# Refining a nanobody against an ABM domain-containing protein

The target is an ABM domain-containing protein: MILEIRRYTLHPGQRETFIDFFEEVNRAALREAGMLVFGPMRDLDDPDKVHWFRAFESLEQRDAVKQAFYDGPVWAQEVEPLVMPLIAHFEASVVETTKGFEGFRETPDL

The starting nanobody, numbered sequentially rather than by an antibody scheme: EVQLQASGGGFVQPGGSLRLSCAASGADPNYYYMGWFRQAPGKEREFVSAIHVLFEDLHYYADSVKGRFTISRDNSKNTVYLQMNSLRAEDTATYYCAWIPNRNFGTGANYWGQGTQVTVSS

This is the structural model for those sequences.
């Protein structure tokens, strides 16, 4: 399985605004496009930073699903204009899960 | 005010490589892309490639350059690069750096830098 781990630094004072938008609009839009989405999560050291991630079956499926969403009207009209004022910096890591990865299906009750 | 400074053009043989650079200063919050257009003598200015100003994993290519050209950016310096490999005679043009408002990659509302000449010839 492929994970894309995303780390956003928000402009000062905008982290909770971004979290609200992500939870209310952005996460649902990504899921409607066929993405498996997890988060958002607050960084505990940097008060302006959030983390979230999405999972894909393969790099090929990742490229196809991302292209369809970011070429589409929901991104251009409903997401991009609302997130661009909030985000100061973006980083990502693209990683592959191991055989022993238990993070999604067999996680203990917390 | 937005200012764009393009560099890296030159003369190269077919099959060769060049790397263009574009440094931007200033910003327009309604302009989401930076990229490259080109204009050959007697032709209209055409789209080559673009990259998102925040999400660098969002990038686009004209069909004629896919697999040969790679766009990238330096997040810390607001600089965009175009790595041009496997160059052909038809890639000969003046290359223009642009700040682009939206996904349709038209020419009507862009901020333009000065052009840099790329010449591919034996």
């Amino acid at each position: 399985m492929i994970l894309e781990i995303r780390r956003y630094t928000l402009h000062p004072g905008q982290r909770e605004t971004f979290i609200d938008f992500f939870e209310e609009v952005n996460r649902a839009a990504l899921r409607e496009a066929g993405m498996l989405v997890f988060g958002p999560m607050r960084d505990l050291d940097d008060p302006d930073k959030v983390h979230w991630f999405r999972a894909f079956e393969s790099l090929e499926q990742r490229d196809a699903v991302k292209q369809a969403f970011y070429d589409g009207p929901v991104w251009a009209q409903e997401v991009e204009p609302l997130v661009m004022p909030l985000i100061a910096h973006f980083e990502a890591s693209v990683v592959e899960t191991t055989k022993g990865f238990e993070g999604f299906r067999e996680t203990p009750d917390l | 005010e937005v200012q764009l400074q393009a560099s890296g053009g030159g003369f190269v043989q077919p099959g060769g490589s060049l790397r263009l650079s574009c440094a931007a200063s200033g910003a327009d919050p309604n302009y989401y892309y930076m990229g490259w257009f080109r204009q050959a003598p007697g032709k209209e200015r055409e789209f080559v490639s673009a990259i998102h100003v925040l999400f660098e994993d969002l990038h686009y290519y004209a069909d004629s350059v896919k697999g040969r050209f790679t766009i990238s950016r330096d997040n810390s310096k607001n600089t965009v690069y175009l790595q041009m490999n496997s160059l052909r005679a038809e890639d000969t043009a003046t290359y223009y750096c642009a700040w682009i408002p939206n996904r349709n990659f038209g020419t009507g509302a862009n901020y333009w830098g000065q052009g840099t000449q790329v010449t591919v010839s034996s």

All structures and effects described here are computed predictions, plausible but untested by experiment.

## Candidate 1: Y32N+L58A+R103Y

When Y32N+L58A+R103Y is applied, binding is predicted to weaken sharply. In the starting nanobody, Tyr32 of CDR1 rests against target Glu80 and Met84, Leu58 of CDR2 meets target Tyr70 and Trp75, and Arg103 of CDR3 forms a salt bridge with target Asp71. The mutations remove both packing surface and charge, but the candidate has no reliable pose to show which loss matters. The starting sequence remains the working design.

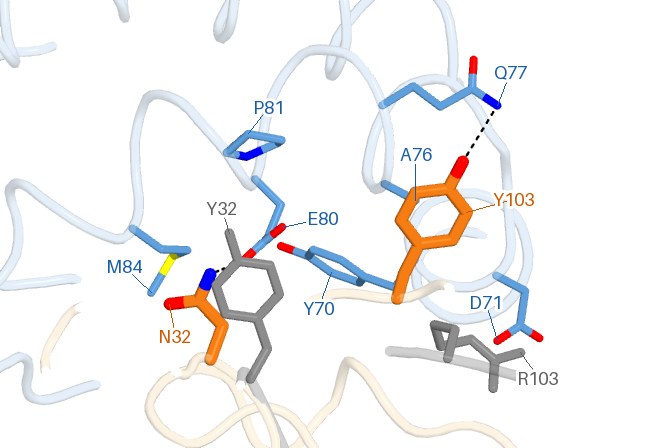
R103Y and Y32N near target Asp71, Glu80 and Met84, with old side chains gray, new ones orange and target residues blue. Dashes in these pictures mark polar contacts in a single prediction; the text follows the consensus of the predictions, so the two can differ.

## Candidate 2: Y33D+R103Q

With Y33D+R103Q introduced, predicted affinity falls steeply. Tyr33 in CDR1 hydrogen-bonds to target Glu80, so an aspartate there may bring like charges together. Glutamine at binder position 103 also cannot keep the salt bridge to target Asp71. These are inferences, since the candidate cannot be placed with confidence, and neither mutation is kept.

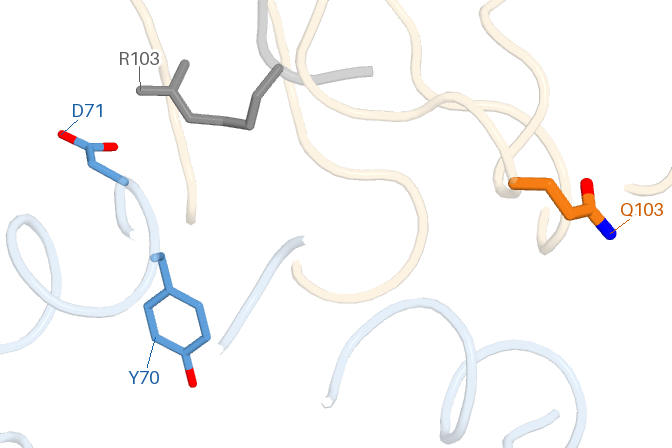
R103Q laid onto the earlier pose, beside target Tyr70 and Asp71.

## Candidate 3: H52N

The H52N mutation is predicted to leave affinity about the same. His52 in CDR2 hydrogen-bonds to target Glu80 and leans on Met84, whereas the smaller asparagine only grazes them. Binder Asp57 also loses its salt bridge to target Arg6. Gains elsewhere may compensate: binder Phe55 reaches target Met84, and framework Tyr60 bonds to the backbone of target Tyr70. The working design is unchanged.

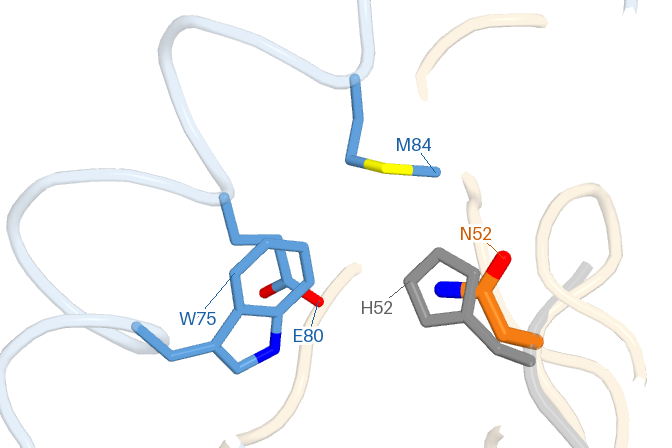
H52N among target Trp75, Glu80 and Met84.

## Candidate 4: Y33L+L54R

When Y33L+L54R is applied, binding is expected to become far weaker. Leu54 in CDR2 lies against target Met84, Ile87, His89 and Phe90, a largely nonpolar patch where a charged arginine is probably costly to bury. Leucine at binder position 33 also lacks the hydroxyl that bonds to target Glu80. No dependable pose emerges, and the pair is dropped.

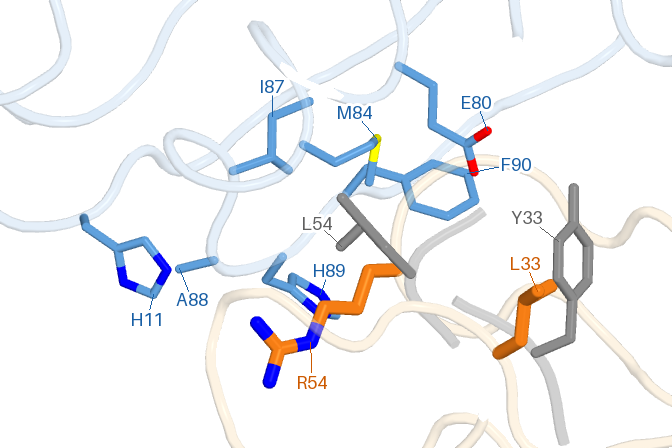
L54R and Y33L with target Glu80, Met84, Ile87 and Phe90.

## Candidate 5: Y33G+L54E+L58F

With Y33G+L54E+L58F introduced, computed affinity drops heavily. Glycine removes the side chain that reaches target Glu80, glutamate brings charge to the patch around target Ile87, and phenylalanine adds bulk beside target Tyr70. Any of these could be responsible, and the bound arrangement is too uncertain to distinguish them. None is retained.

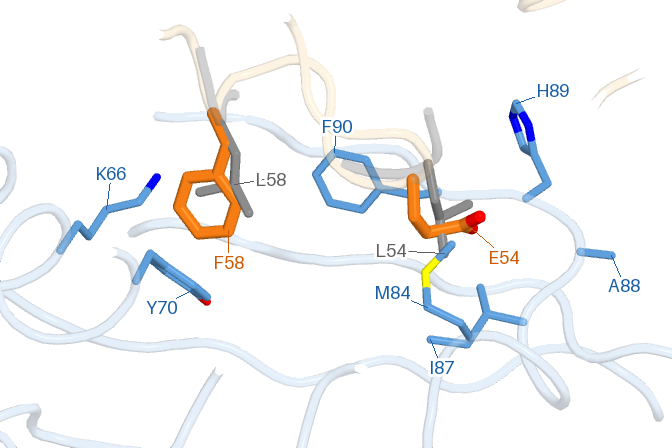
L54E and L58F laid onto the earlier pose, near target Tyr70, Met84, Ile87 and Phe90.

## Candidate 6: L54I+L58I

The L54I+L58I mutations boost predicted affinity. Binder Ile54 keeps leucine's contacts with target Met84 and Ile87 but gives up His89 and Phe90, while binder Ile58 still meets target Tyr70 and Trp75. Nearby, binder Glu56 settles against target Phe90, binder Tyr33 against target Glu80, and framework Tyr60 hydrogen-bonds to the backbone of target Tyr70.

Isoleucine is hydrophobic like leucine but branches closer to the backbone, which may let neighboring residues seat better. The credit belongs to the pair, and this becomes the working design.

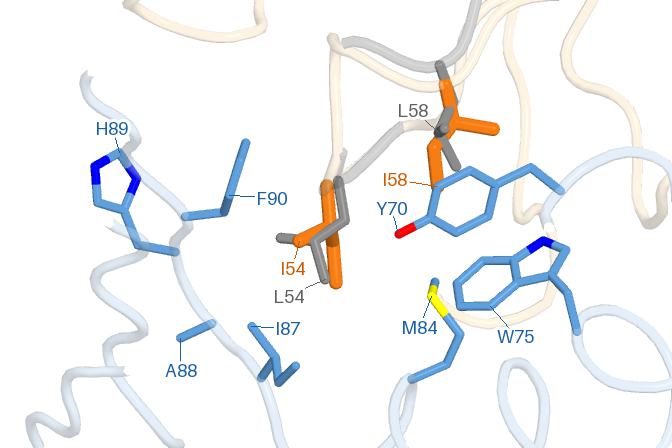
L54I and L58I with target Tyr70, Trp75, Met84, Ile87 and Phe90.

## Candidate 7: Y32N+I54Y+F55W

When Y32N+I54Y+F55W is applied, modelled binding weakens greatly. Phe55 in CDR2 nestles among target Tyr8, Trp75, Ile87 and Phe90. Enlarging both it and binder Ile54 may overfill this hydrophobic surface, while Y32N takes a ring away from target Glu80 and Met84. The candidate finds no convincing pose and is set aside.

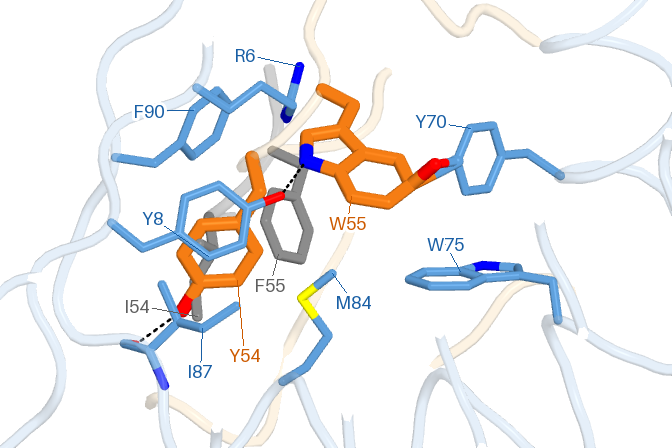
F55W and I54Y near target Tyr8, Trp75, Met84, Ile87 and Phe90.

## Candidate 8: Y32M+I54L+E56F

With Y32M+I54L+E56F introduced, predicted affinity falls a long way. The restored Leu54 regains target His89 and Phe90, but binder Met32 loses target Met84 and only brushes Glu80. Binder Phe56 hardly reaches target Phe90, where glutamate sits snugly. The lost packing may explain the decline, and it shows that a more hydrophobic side chain need not make better contact. The working design stands.

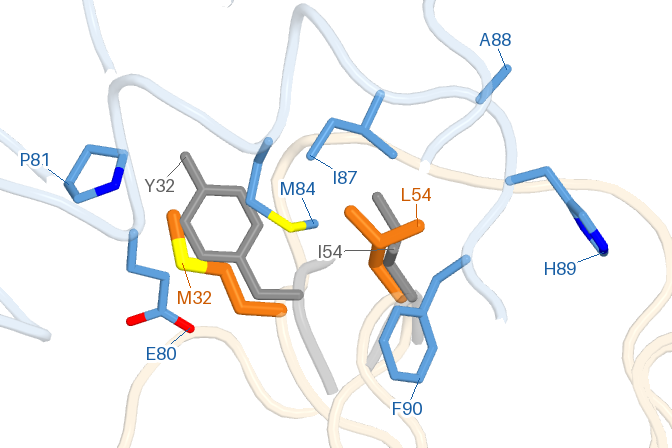
I54L and Y32M beside target Glu80, Met84, Ile87, His89 and Phe90.

## Candidate 9: R103N

The R103N mutation raises computed affinity. In the working design, Arg103 lies against target Asp71 and hydrogen-bonds to the backbone of target Tyr70, Asp71 and Gly72. Asparagine keeps only the bond to Tyr70, while binder Tyr33 gains a hydrogen bond to target Trp75. That new bond may help, and a short polar side chain probably costs less to immobilize than a long, flexible one. R103N joins the working design.

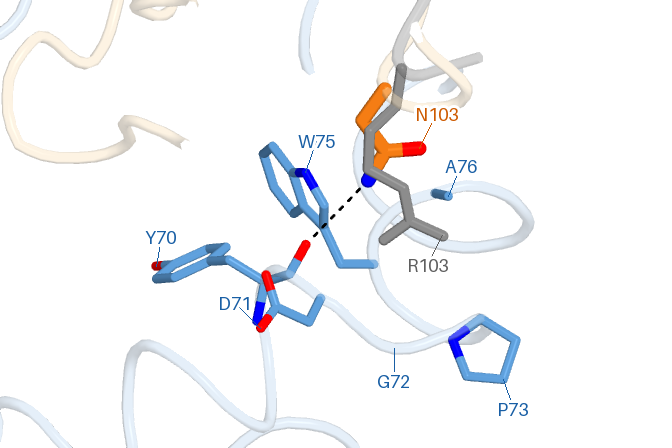
R103N alongside target Tyr70, Asp71, Gly72 and Trp75.

## Candidate 10: N103S+T107S

When N103S+T107S is applied, binding is expected to weaken. Binder Ser103 trades the backbone of target Tyr70 for Glu80, bonding through both its backbone and side chain. Position 107 in CDR3 has no steady target contact before or after. However, the pose shifts: binder His52 loses its hydrogen bond to target Glu80, and binder Asp57 exchanges target Arg6 for Arg62. This rearrangement may outweigh the local gain, and the pair is not kept.

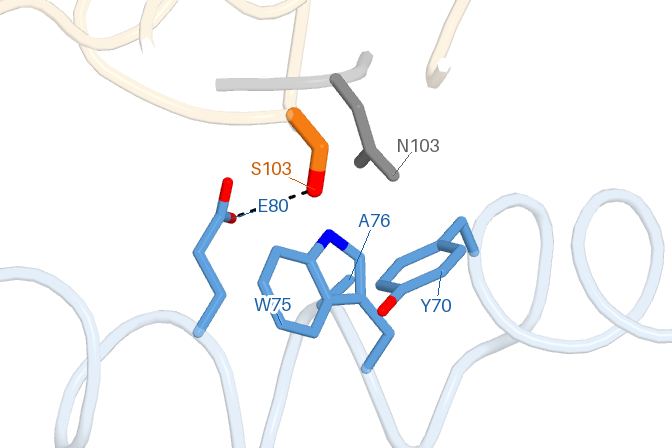
N103S with target Tyr70, Trp75, Ala76 and Glu80.

## Candidate 11: I54Y+F55L+D57S

With I54Y+F55L+D57S introduced, modelled affinity plunges. Asp57 in CDR2 forms salt bridges with target Arg6, Arg54 and Lys66, which neutral serine cannot replace. Tyrosine may also crowd target Met84, and leucine offers less surface to the aromatic residues around target Trp75. Without a trustworthy pose the causes stay unresolved, and the candidate is discarded.

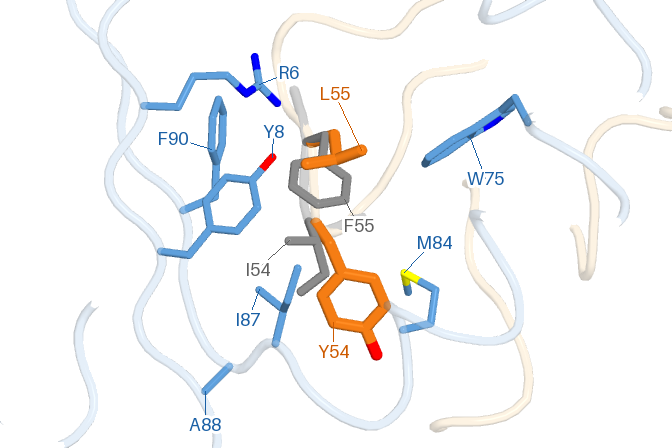
F55L and I54Y laid onto the earlier pose, near target Tyr8, Trp75, Met84 and Phe90.

## Candidate 12: Y32N+I54F+N103F

The Y32N+I54F+N103F mutations severely compromise predicted affinity. They remove a ring from beside target Glu80, enlarge the side chain at binder position 54 against target Met84, and eliminate the amide that bonds to the backbone of target Tyr70. Both shape and polarity probably suffer, though the model cannot settle on a pose. Nothing is carried forward.

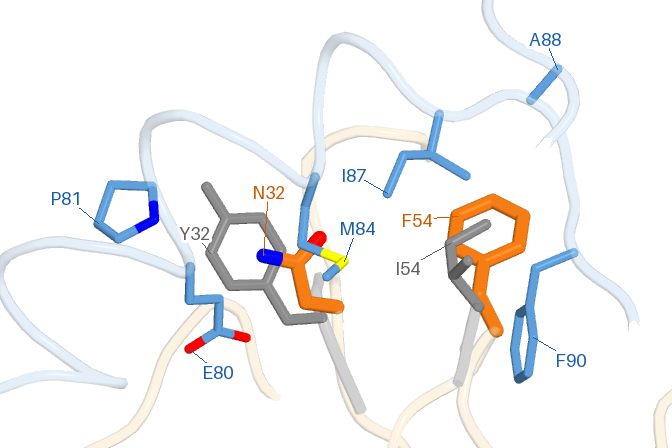
I54F and Y32N near target Glu80, Met84, Ile87 and Phe90.

## Candidate 13: Y32K+D57V

When Y32K+D57V is applied, binding is predicted to weaken drastically. Valine offers no negative charge to target Arg6, Arg54 and Lys66. Lysine might in principle pair with target Glu80, but it lacks tyrosine's flat surface for target Met84. No credible complex is available to check either idea, and both mutations are dropped.

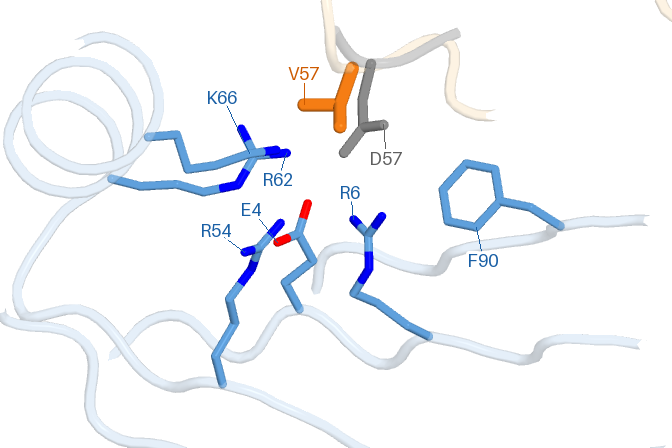
D57V laid onto the earlier pose, among target Glu4, Arg6, Arg54 and Lys66.

## Candidate 14: Y32Q+F55M+E56G

With Y32Q+F55M+E56G introduced, expected affinity falls sharply. Flexible chains replace the rings at binder positions 32 and 55, which face target Met84 and Trp75 respectively. Glycine removes the side chain resting on target Phe90 and may loosen CDR2. The candidate's placement is uncertain, so these explanations are tentative, and the working design stays as it is.

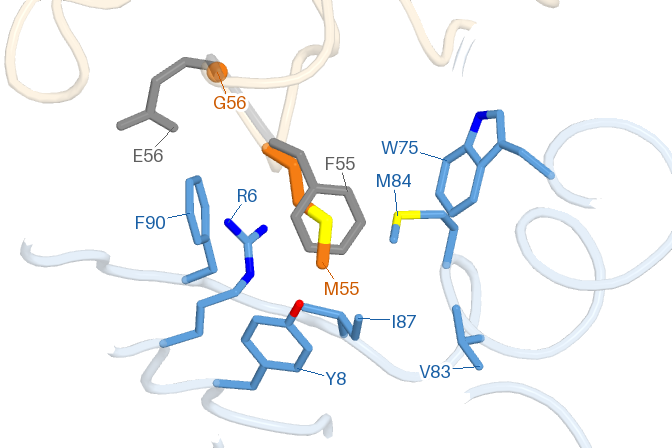
F55M and E56G with target Tyr8, Trp75, Ile87 and Phe90.

## Candidate 15: H52N+E56D+N103S

The H52N+E56D+N103S mutations improve predicted affinity. Binder Asn52 stays against target Met84 but gives up histidine's hydrogen bond to Glu80. Binder Ser103 leaves target Tyr70 and engages that same glutamate through its backbone and hydroxyl. The shorter Asp56 only skims target Phe90, while binder Phe55 gains target Met84 and framework Tyr60 bonds to target Trp75.

H52N is neutral in candidate 3 and N103S is part of a setback in candidate 10, so context seems to matter. Perhaps serine serves target Glu80 better once histidine no longer competes for it, although no candidate isolates this effect. All three mutations enter the working design.

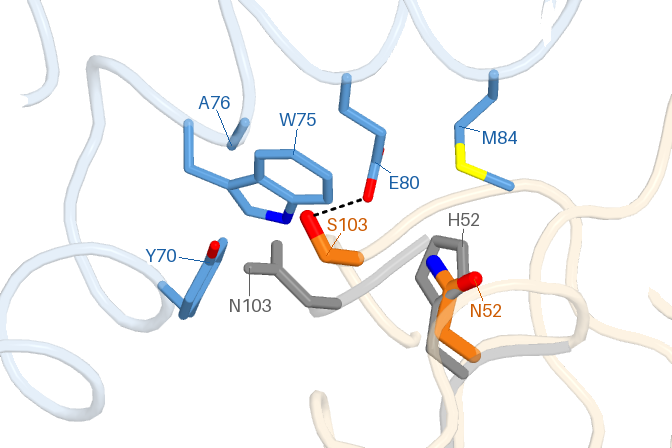
N103S and H52N near target Tyr70, Trp75, Glu80 and Met84.

## Candidate 16: Y32F+F55L+N102Q

When Y32F+F55L+N102Q is applied, predicted binding persists essentially unchanged. Binder Phe32 keeps target Met84 and exchanges Glu80 for Pro85. Binder Leu55 loses target Trp75 but retains Tyr8, Met84, Ile87 and Phe90. Position 102 in CDR3 scarcely reaches target Glu80 with either side chain. Most hydrophobic packing survives, which probably explains the tolerance, but the candidate is not adopted.

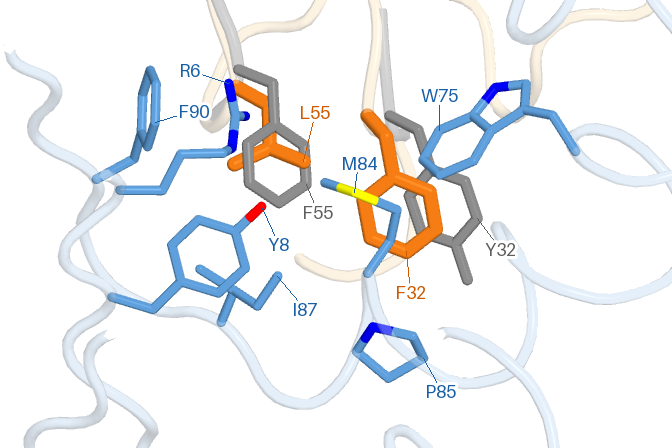
F55L and Y32F with target Tyr8, Trp75, Met84, Pro85 and Phe90.

## Candidate 17: N52V

With N52V introduced, computed affinity drops steeply. Although valine is more hydrophobic than asparagine, it makes only glancing contact with target Met84. The losses spread: binder Tyr32 leaves target Glu80, binder Phe55 leaves target Tyr8, and binder Asp57 swaps target Arg6 for Arg62. A nonpolar, beta-branched residue here may distort how CDR2 sits. The working design keeps Asn52.

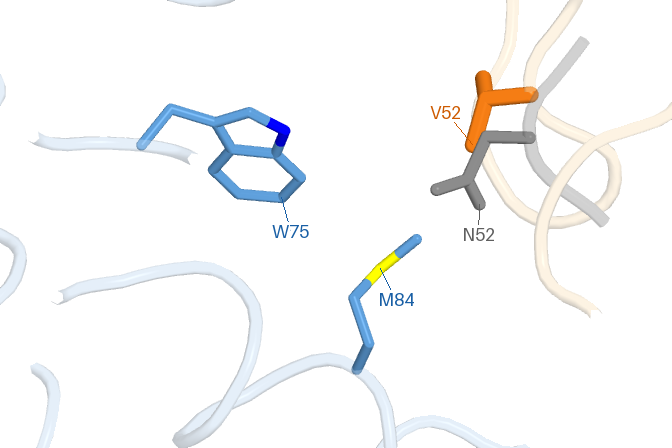
N52V beside target Trp75 and Met84.

## Candidate 18: Y32L

The Y32L mutation reduces predicted affinity. Leucine touches target Glu80 and Met84 just as tyrosine does, so the contacts do not explain the result. Given that phenylalanine is tolerated in candidate 16, a flat ring may fit this surface better than a branched chain. Binder Tyr32 stays.

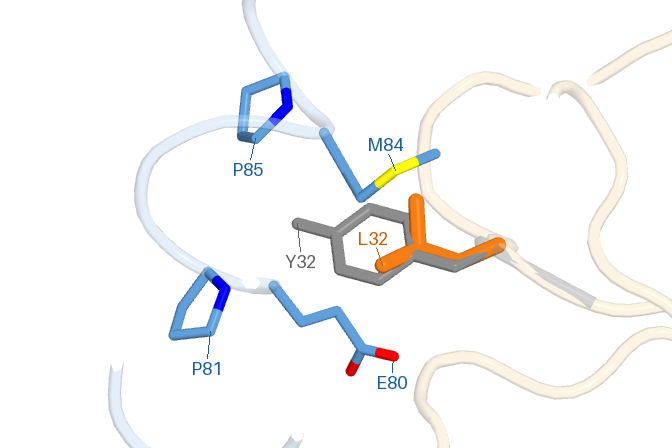
Y32L near target Glu80, Pro81, Met84 and Pro85.

## Candidate 19: D57L

When D57L is applied, binding is expected to weaken severely. Leucine forfeits the salt bridges to target Arg6, Arg54 and Lys66 and the contact with Phe90, merely brushing target Arg62. Binder Tyr32, Asn52 and Ile54 lose packing too. This single mutation suggests that aspartate anchors the loop, with its attraction to the basic cluster outweighing any repulsion from nearby target Glu4. Binder Asp57 is retained.

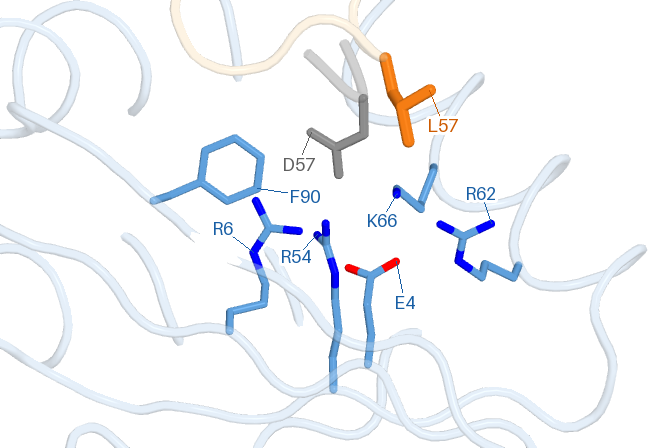
D57L among target Glu4, Arg6, Arg54, Arg62, Lys66 and Phe90.

## The resulting design

Candidate 15 is the best design overall. It carries H52N+L54I+E56D+L58I+R103S relative to the starting nanobody, is predicted to bind far better, and has a confidently modelled interface.

Its sequence is: EVQLQASGGGFVQPGGSLRLSCAASGADPNYYYMGWFRQAPGKEREFVSAINVIFDDIHYYADSVKGRFTISRDNSKNTVYLQMNSLRAEDTATYYCAWIPNSNFGTGANYWGQGTQVTVSS

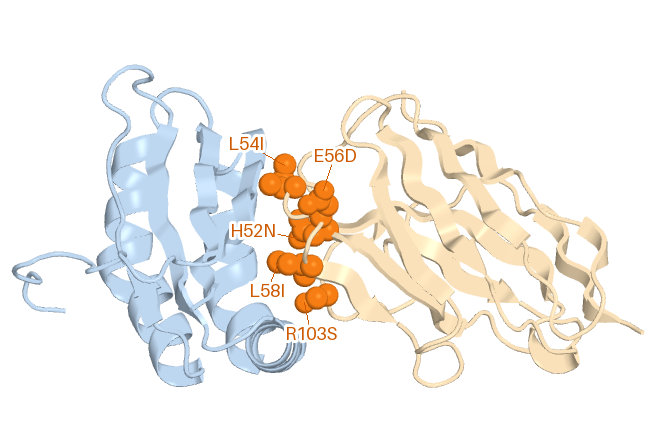
The whole final complex, with the target pale blue, the binder pale orange and the side chains that differ from the start as orange spheres.

## What this target wants from a binder

The predictions favor a hydrophobic CDR2 surface with an acidic anchor. Binder Ile54 covers target Met84 and Ile87, and binder Ile58 covers target Tyr70 and Trp75. Binder Phe55 sits among target Tyr8, Trp75, Met84, Ile87 and Phe90, where leucine is also tolerated in one combination. Beside them, binder Asp57 supplies negative charge to target Arg6, Arg54 and Lys66.

Around this core, they favor an aromatic ring at binder position 32 and a polar residue, asparagine or histidine, at 52, both against target Met84. Binder Tyr33 hydrogen-bonds to target Trp75 and Glu80, and framework Tyr60 to target Trp75 and the Tyr70 backbone. Binder position 103 does best with a small polar side chain, with serine favored in the company of Asn52 and Asp56.

The clearest things to avoid, each predicted to hurt on its own, are leucine at binder position 57, valine at 52 and, less severely, leucine at 32. Charged or aromatic residues at binder position 54 and replacements for Tyr33 also look unfavorable, although that evidence comes only from combined mutations.